Substitutions in a minibinder against a putative pre-16S rRNA nuclease

A lone tryptophan on a helix marked the binding site of the target, a putative pre-16S rRNA nuclease from Phycisphaerae. The site also took in an alanine-rich helix, a strand and the loop leading into that strand. All structures and binding effects described here were computed predictions, and none was measured at the bench.

Target sequence: MRYLAIDLGDKRTGLAAGDSTTRIVTPLEVIEVPLAARAGEALLDAIARMIVEQWGEPPASGSELVVGLPLNMDETEGPRAKLVRTFGARIEARTGLKVHYQDERLSSAAADWLMARTGMTRGQKKAKRDALAAAAILADYLKSVAS

Starting binder, 68 residues: ERNLIYILKIGGEPVGYMESGPTEKQKEAALKVLRQLAKENPDFDVTVLDKDTGEAKTIKDVEFVFNQ

Predicted starting complex, target first:
């Protein structure tokens, strides 16, 4: 099963790829399209284009999506999580690909921890941070489906 | 079980990673990917980090990556 992970942000959206066969995750890209632009349509267009670039059209079978879900610390869903679920449903409708949701509360810390242990420059860290966060979301998701 | 991260690097730049917990079948499949990366990239290596101790070891021979 191939996966593309999406870490939705207000100004920047991180993307990562991986699969359940190897459990290797790869940070891919950062889409610098505001979520608010054209009521989310600009970002939907960009995500759909990236999926076609990665997997073609229509995507081959065995391709699914993972969207990071920003839960409150008490594990409840706040306004941000509800917004993410609404947008995720729009992604699913636009692409025809199954969308899964992954708790992202630990993913930003993992991305920051990983960046601190690499030789990346300050500019590289800023440019890759959101893609690394998406990779961390996907790594956590792959643990849950690999048991 | 050890709590490890495997960081795949080309010329010191991270290009992917995986966490500990893969099945033996998943490790075999990952090893095929690592072999291809090493074949295509002479500066490919894997840094194995222990999340609990902070210890890190850089492994250039991919056949030993999962023996840590």
């Amino acid at each position: 099963m191939r996966y593309l992970a999406i870490d939705l942000g207000d100004k920047r959206t991180g993307l990562a790829a991986g699969d359940s066969t190897t459990r290797i995750v790869t940070p891919l890209e950062v889409i610098e399209v505001p979520l608010a632009a054209r009521a989310g349509e600009a970002l939907l267009d960009a995500i759909a284009r990236m999926i076609v670039e990665q997997w073609g059209e229509p995507p081959a079978s065995g391709s699914e999506l993972v969207v990071g879900l920003p839960l409150n610390m008490d594990e409840t869903e706040g306004p941000r999580a509800k917004l993410v679920r609404t947008f995720g449903a729009r992604i699913e409708a636009r692409t025809g690909l199954k969308v899964h949701y992954q708790d992202e509360r630990l993913s930003s810390a993992a991305a920051d921890w990983l960046m601190a242990r690499t030789g990346m420059t300050r500019g590289q860290k800023k440019a890759k941070r959101d893609a690394l966060a998406a990779a961390a979301i996907l790594a956590d998701y792959l643990k849950s489906v690999a048991s | 079980e050890r709590n490890l991260i495997y960081i795949l690097k080309i010329g010191g730049e991270p290009v992917g990673y995986m966490e500990s917990g893969p099945t033996e079948k998943q490790k075999e499949a990952a090893l095929k990917v690592l072999r291809q990366l090493a074949k295509e990239n002479p500066d490919f290596d894997v840094t194995v980090l222990d999340k609990d101790t902070g210890e890190a070891k850089t492994i250039k021979d991919v056949e030993f990556v999962f023996n840590q």

In the starting model, binder Tyr17 paired backbone to backbone with target Val25 and laid its ring against target Leu114, Ala135 and Ala139. The binder's helix covered target residues Ser20 to Ile24, while binder Ile5, Leu49 and Lys51 met the tryptophan, Trp113. Each mutant was built on the running best and compared with it.

Mutant 1. Q26N made predicted binding far weaker. Gln26, on the binder's helix, had hydrogen-bonded to the backbone of target Ser20 and rested against target Arg23. Asparagine, one methylene shorter, bonded to target Thr21 instead, which suggested that the amide needed glutamine's reach.

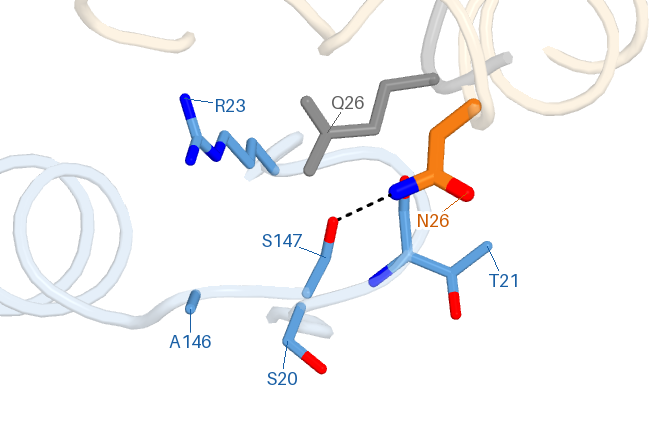
Q26N near target Ser20, Thr21 and Arg23, with the old side chain in gray, the new one in orange and target residues in blue. Each close-up shows one of several predicted models, with close polar atoms joined by dashes; the text goes by what most predictions agree on, which may be fewer bonds.

Mutant 2. With Q26T, predicted binding was again much weaker. Threonine touched target Thr21 and Thr22 but kept neither the Ser20 hydrogen bond nor the Arg23 contact. Binder Pro22 and Ala30 also lost their packing on the target strand.

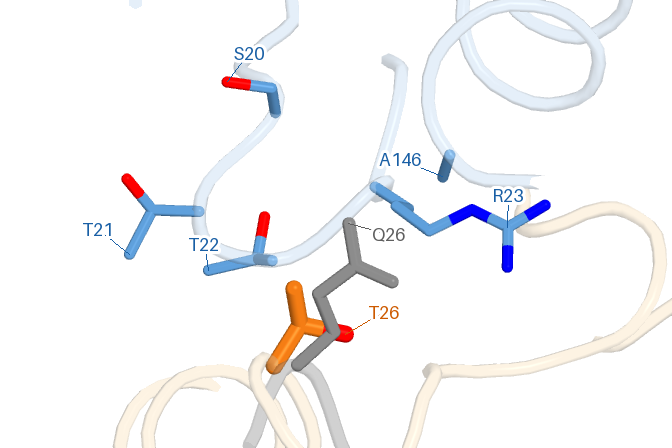
Q26T beside target Ser20, Thr21, Thr22 and Arg23.

Mutant 3. Y17L/P22W/Q26W gave far weaker predicted binding. Leu17, on the binder's second strand, retained the backbone pairing but lost target Leu114, Ala139 and the hydrogen bonds to the backbone of Ala135 and Ala136. Both new tryptophans lay against target Arg23, and the Ser20 bond was gone. No single substitution could be blamed.

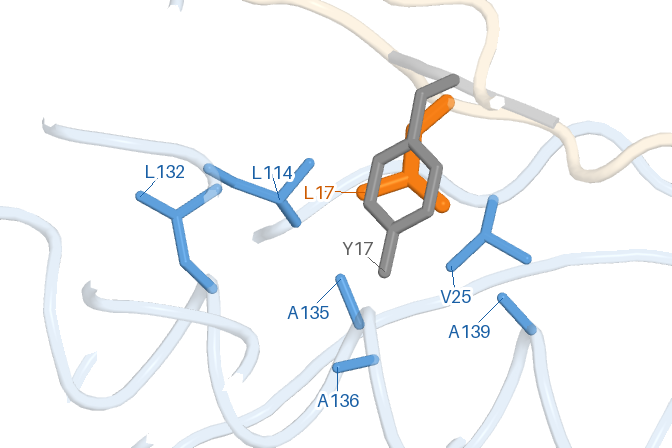
Y17L among target Val25, Leu114, Ala135, Ala136 and Ala139.

Mutant 4. Predicted binding was much weaker for Q26S. Serine only grazed target Thr21 and Arg23, and binder Pro22 and Ala30 lost their packing, as they had with threonine. A short hydroxyl side chain apparently could not span the gap to target Ser20.

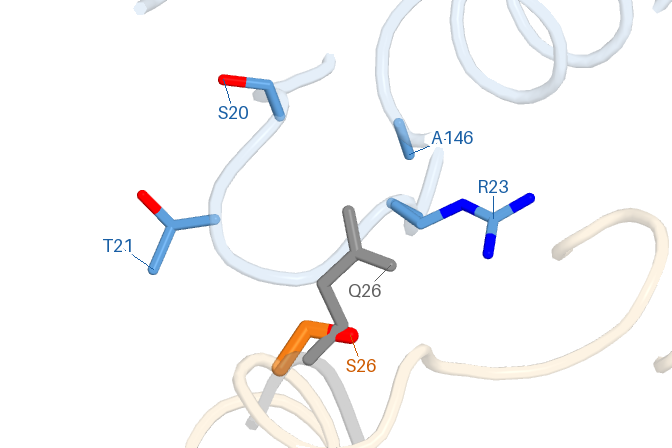
Q26S with target Ser20, Thr21 and Arg23.

Mutant 5. M18R, on the second strand, left predicted binding far weaker. Arginine kept methionine's contact with target Ile24 and bonded to the backbone of Thr22, but it brought a positive charge close to target Arg23. Repulsion may explain why binder Gly21 and Gln26 lost their hydrogen bonds and Pro22 its packing.

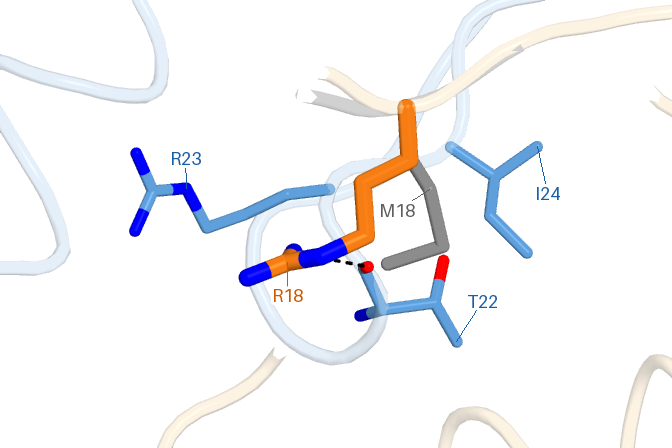
M18R next to target Thr22, Arg23 and Ile24.

Mutant 6. V15I made predicted binding stronger and became the running best. Either side chain at this second-strand position only brushed target Thr26 and Pro27. Binder Gln26 gained a contact with target Thr21, but the local contacts did not explain the improvement.

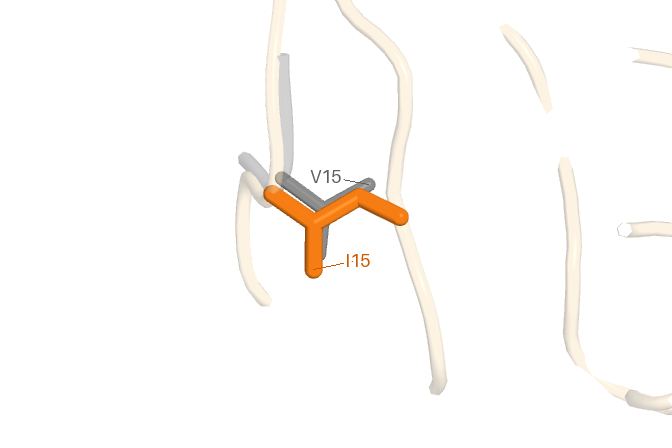
V15I, with no target residue near enough to be drawn.

Mutant 7. Q26I gave weaker predicted binding than the V15I design. Isoleucine lay against target Thr22, Arg23 and Ser147, but its side chain could not hydrogen-bond to Ser20. Binder Gly21, Pro22 and Ala30 lost contacts too, so nonpolar bulk seemed a poor replacement for the long amide.

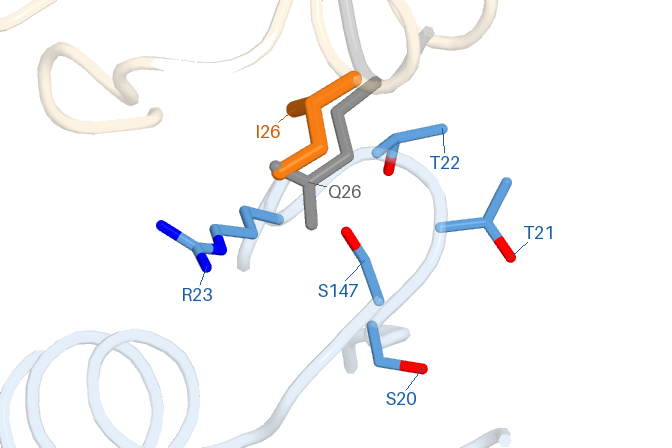
Q26I near target Ser20, Thr22, Arg23 and Ser147.

Mutant 8. K51M left predicted binding about the same and was not kept. This binder loop residue moved from target Trp113 to Ala109, and binder Ile5 exchanged Trp113 for target Ala110. Packing around the tryptophan appeared able to rearrange at little cost.

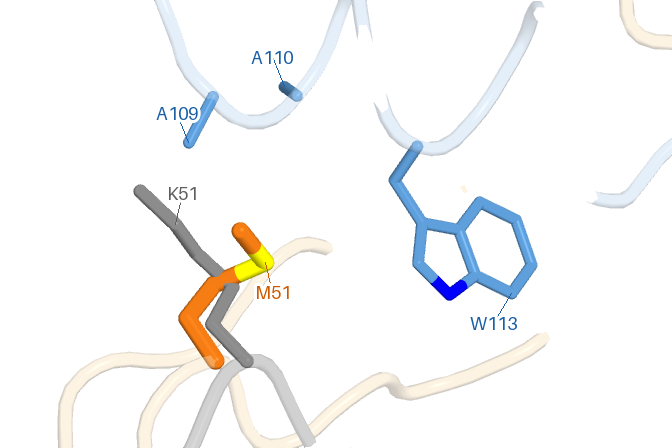
K51M beside target Ala109, Ala110 and Trp113.

Mutant 9. For P22W, predicted binding was far weaker. The tryptophan, in the loop before the binder's helix, kept proline's contact with target Arg23 and added a bond to the Thr22 backbone. Elsewhere, binder Tyr17 lost its packing against target Val25 and Ala135, and binder Ile7 left target Leu114. The bulky ring may have shifted the whole binder.

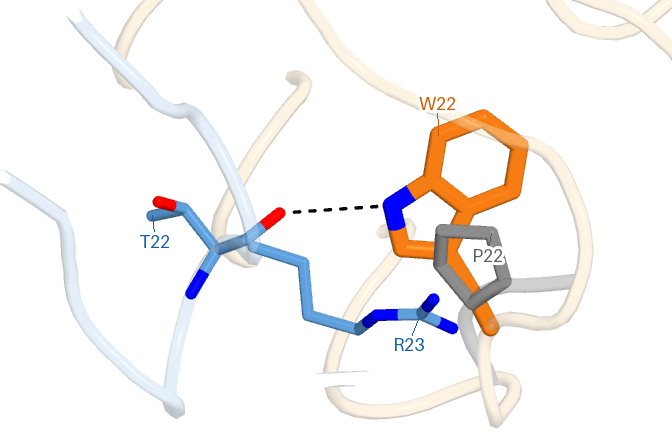
P22W with target Thr22 and Arg23.

Mutant 10. I5V made no appreciable difference to predicted binding. Isoleucine on the binder's first strand had contacted target Trp113 and Leu114, whereas valine scarcely reached Leu114. That packing seemed dispensable, though Ile5 stayed.

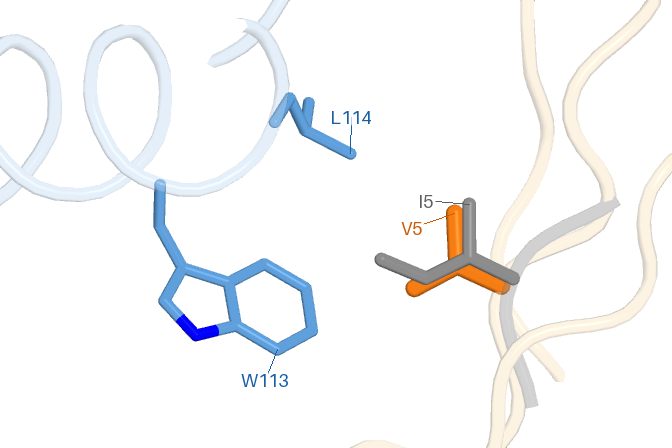
I5V near target Trp113 and Leu114.

Mutant 11. Predicted binding became weaker with E19Q. Glutamate on the second strand had formed a salt bridge with target Lys143. The neutral amide touched target Ala139 and hydrogen-bonded to Asp140 instead, which apparently did not make up for the lost charge pair.

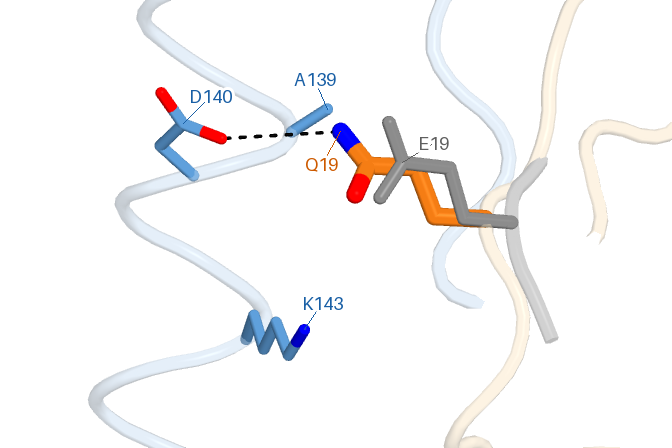
E19Q among target Ala139, Asp140 and Lys143.

Mutant 12. I7M/P14L/K51M produced stronger predicted binding, and all three joined V15I in the running best. Binder Met7 kept target Leu114 and exchanged Thr118 for Arg117, while binder Leu14 kept target Thr118 and exchanged Met120 for Leu114. Binder Met51 only skimmed target Trp113. Since K51M alone had been neutral, better nonpolar cover of Leu114 was a plausible cause, although neither of the other substitutions was isolated.

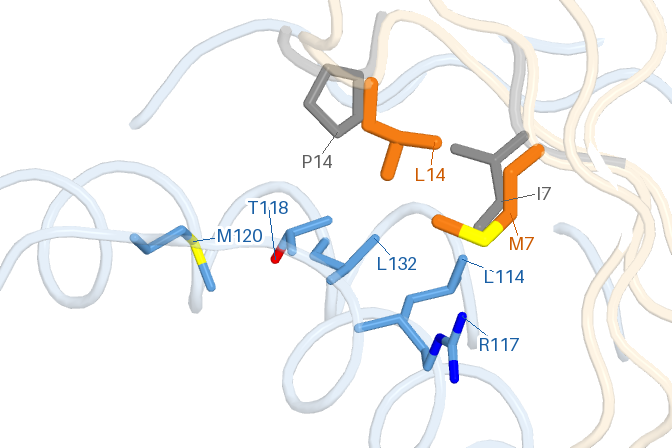
P14L and I7M around target Leu114, Arg117, Thr118 and Met120.

Mutant 13. M7L/E13K/A30T made predicted binding weaker. Binder Leu7 lost target Arg117 and hardly reached Leu114, and the charge reversal at binder position 13 removed a salt bridge with target Lys128. On the binder's helix, Thr30 gave up alanine's packing against target Ile24 for a bond to the Thr22 backbone. Any of these could have contributed.

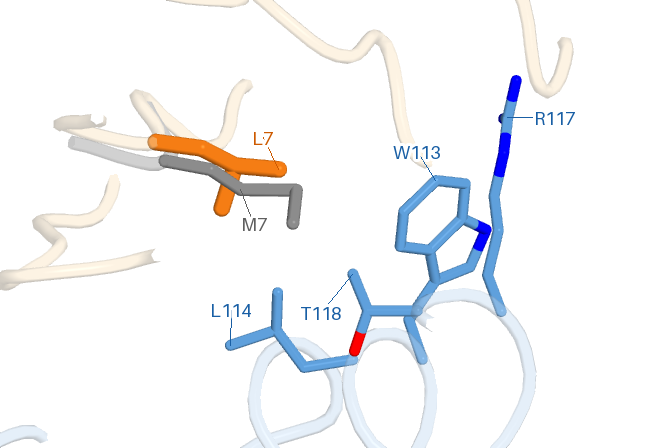
M7L near target Trp113, Leu114, Arg117 and Thr118.

Mutant 14. With G16A/Y17F/M51I, predicted binding held level and the running best stood. Binder Phe17 preserved the ring contacts and strand pairing but lost the hydrogen bond to target Ala136. Binder Ala16 and Ile51 settled against target Thr26 and Trp113, respectively. Either the tyrosine hydroxyl mattered little or the added packing offset its loss.

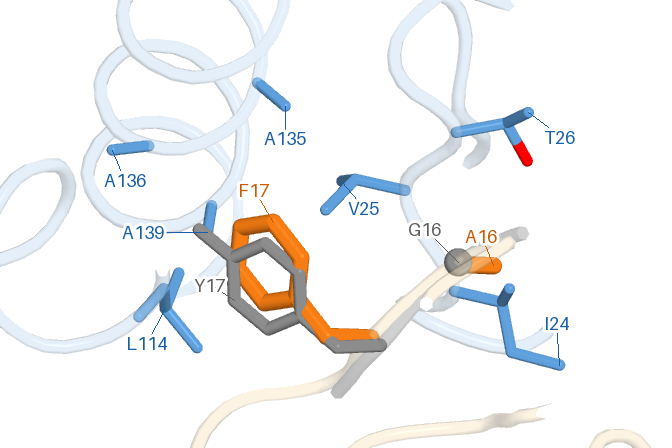
Y17F and G16A with target Val25, Thr26, Leu114, Ala136 and Ala139.

Mutant 15. M51V left predicted binding essentially unchanged. Valine sat against target Trp113, which methionine had only skimmed, yet closer contact from this binder loop brought no evident benefit. Met51 was retained.

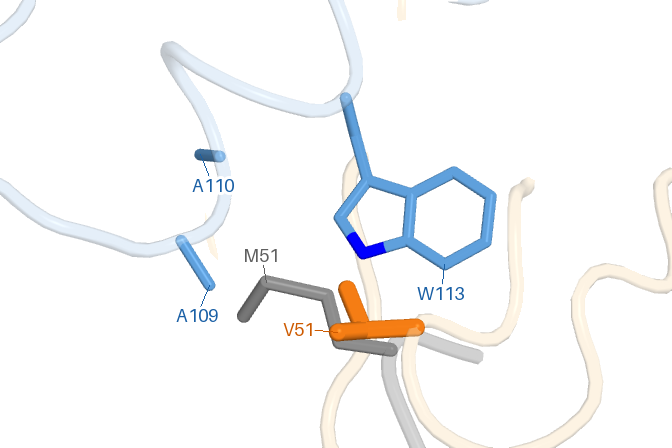
M51V beside target Ala109, Ala110 and Trp113.

Mutant 16. Predicted binding was about the same for I15R. Like isoleucine, arginine made only glancing contact with target Thr26 and Pro27, which probably explained why a large charged residue was tolerated. Ile15 stayed in the binder.

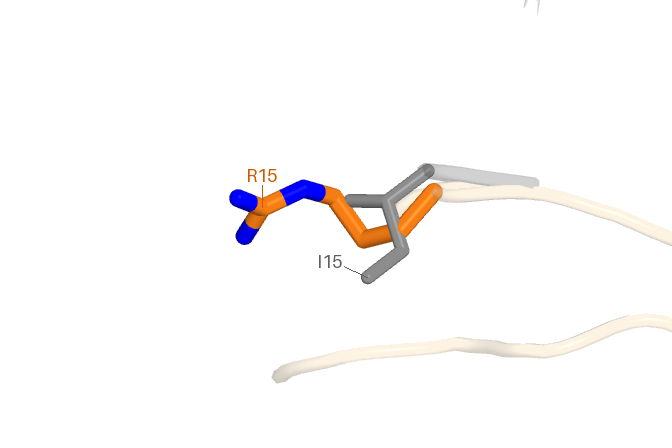
I15R, with no target residue within drawing distance.

Mutant 17. I5V/M18L/A56V had no clear effect on predicted binding and was set aside. Binder Leu18 kept the contact with target Ile24, and binder Val5 kept target Ala110 but lost Leu114. Val56, on the binder's fourth strand, reached target Arg117 as binder Met7 left it. Gains and losses may have balanced.

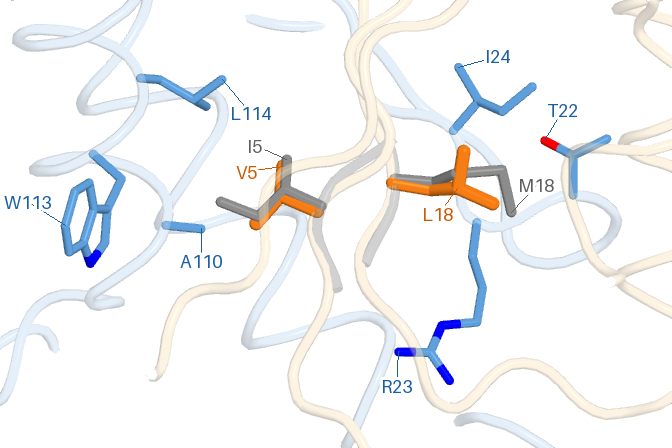
M18L and I5V with target Ile24, Ala110, Trp113 and Leu114.

Mutant 18. E13L left predicted binding much as it was and was not adopted. Leucine at this second-strand position lost the salt bridge with target Lys128 and only grazed target Gln124. Loss of that bridge alone was therefore unlikely to explain mutant 13.

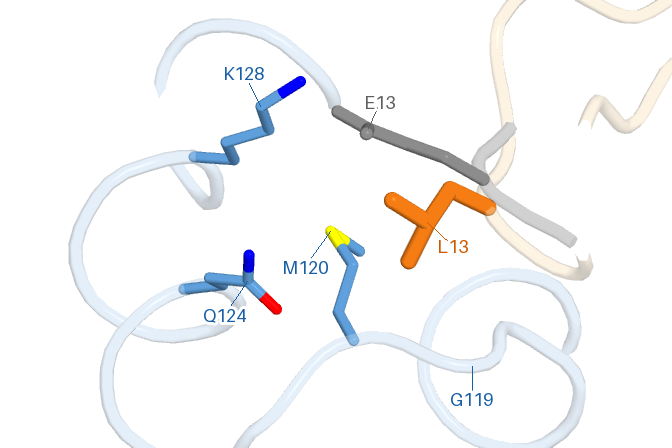
E13L near target Met120, Gln124 and Lys128.

Mutant 19. E13D likewise gave about the same predicted binding. Aspartate kept the negative charge but, being shorter, found no stable contact with the target. This again suggested that the bridge to target Lys128 contributed little.

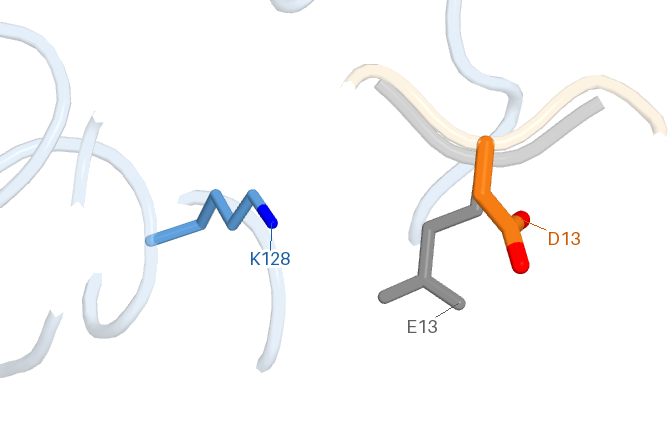
E13D with target Lys128.

The overall best was mutant 12, which carried I7M/P14L/V15I/K51M relative to the start. Its predicted binding was stronger than that of the starting design, and its interface was modelled with confidence.

Final binder: ERNLIYMLKIGGELIGYMESGPTEKQKEAALKVLRQLAKENPDFDVTVLDMDTGEAKTIKDVEFVFNQ

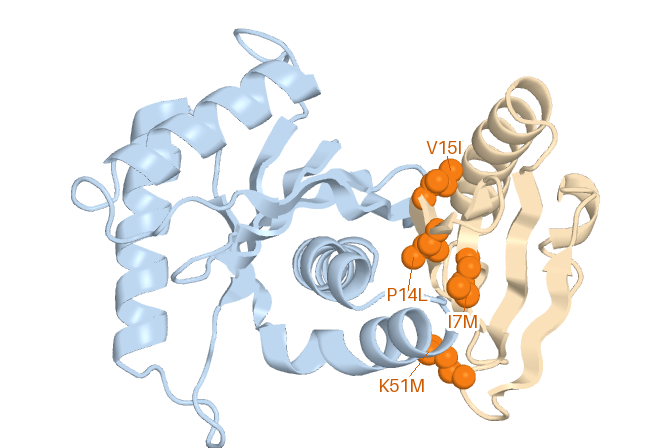
The final complex, with the target in pale blue, the binder in pale orange and side chains that differ from the start as orange spheres.

The predictions favored a binder that held closely to the target's strand and the loop before it. Binder position 26 did best as glutamine, long enough to hydrogen-bond to target Ser20 while lying along Arg23. Position 17 paired with target Val25 and set an aromatic ring against the target's helices, with phenylalanine tolerated in one combination. Position 18 suited a nonpolar side chain over target Ile24, and position 19 a glutamate facing target Lys143. Methionine at 7 and leucine at 14 were favored together around target Leu114, and isoleucine was preferred to valine at 15 for unclear reasons.

Binder positions 5, 13 and 51 accepted several changes, and closer contact with target Trp113 earned no predicted gain. The models argued against shorter or nonpolar residues at 26, arginine at 18 beside target Arg23, tryptophan in place of binder Pro22, and removal of the charge at 19.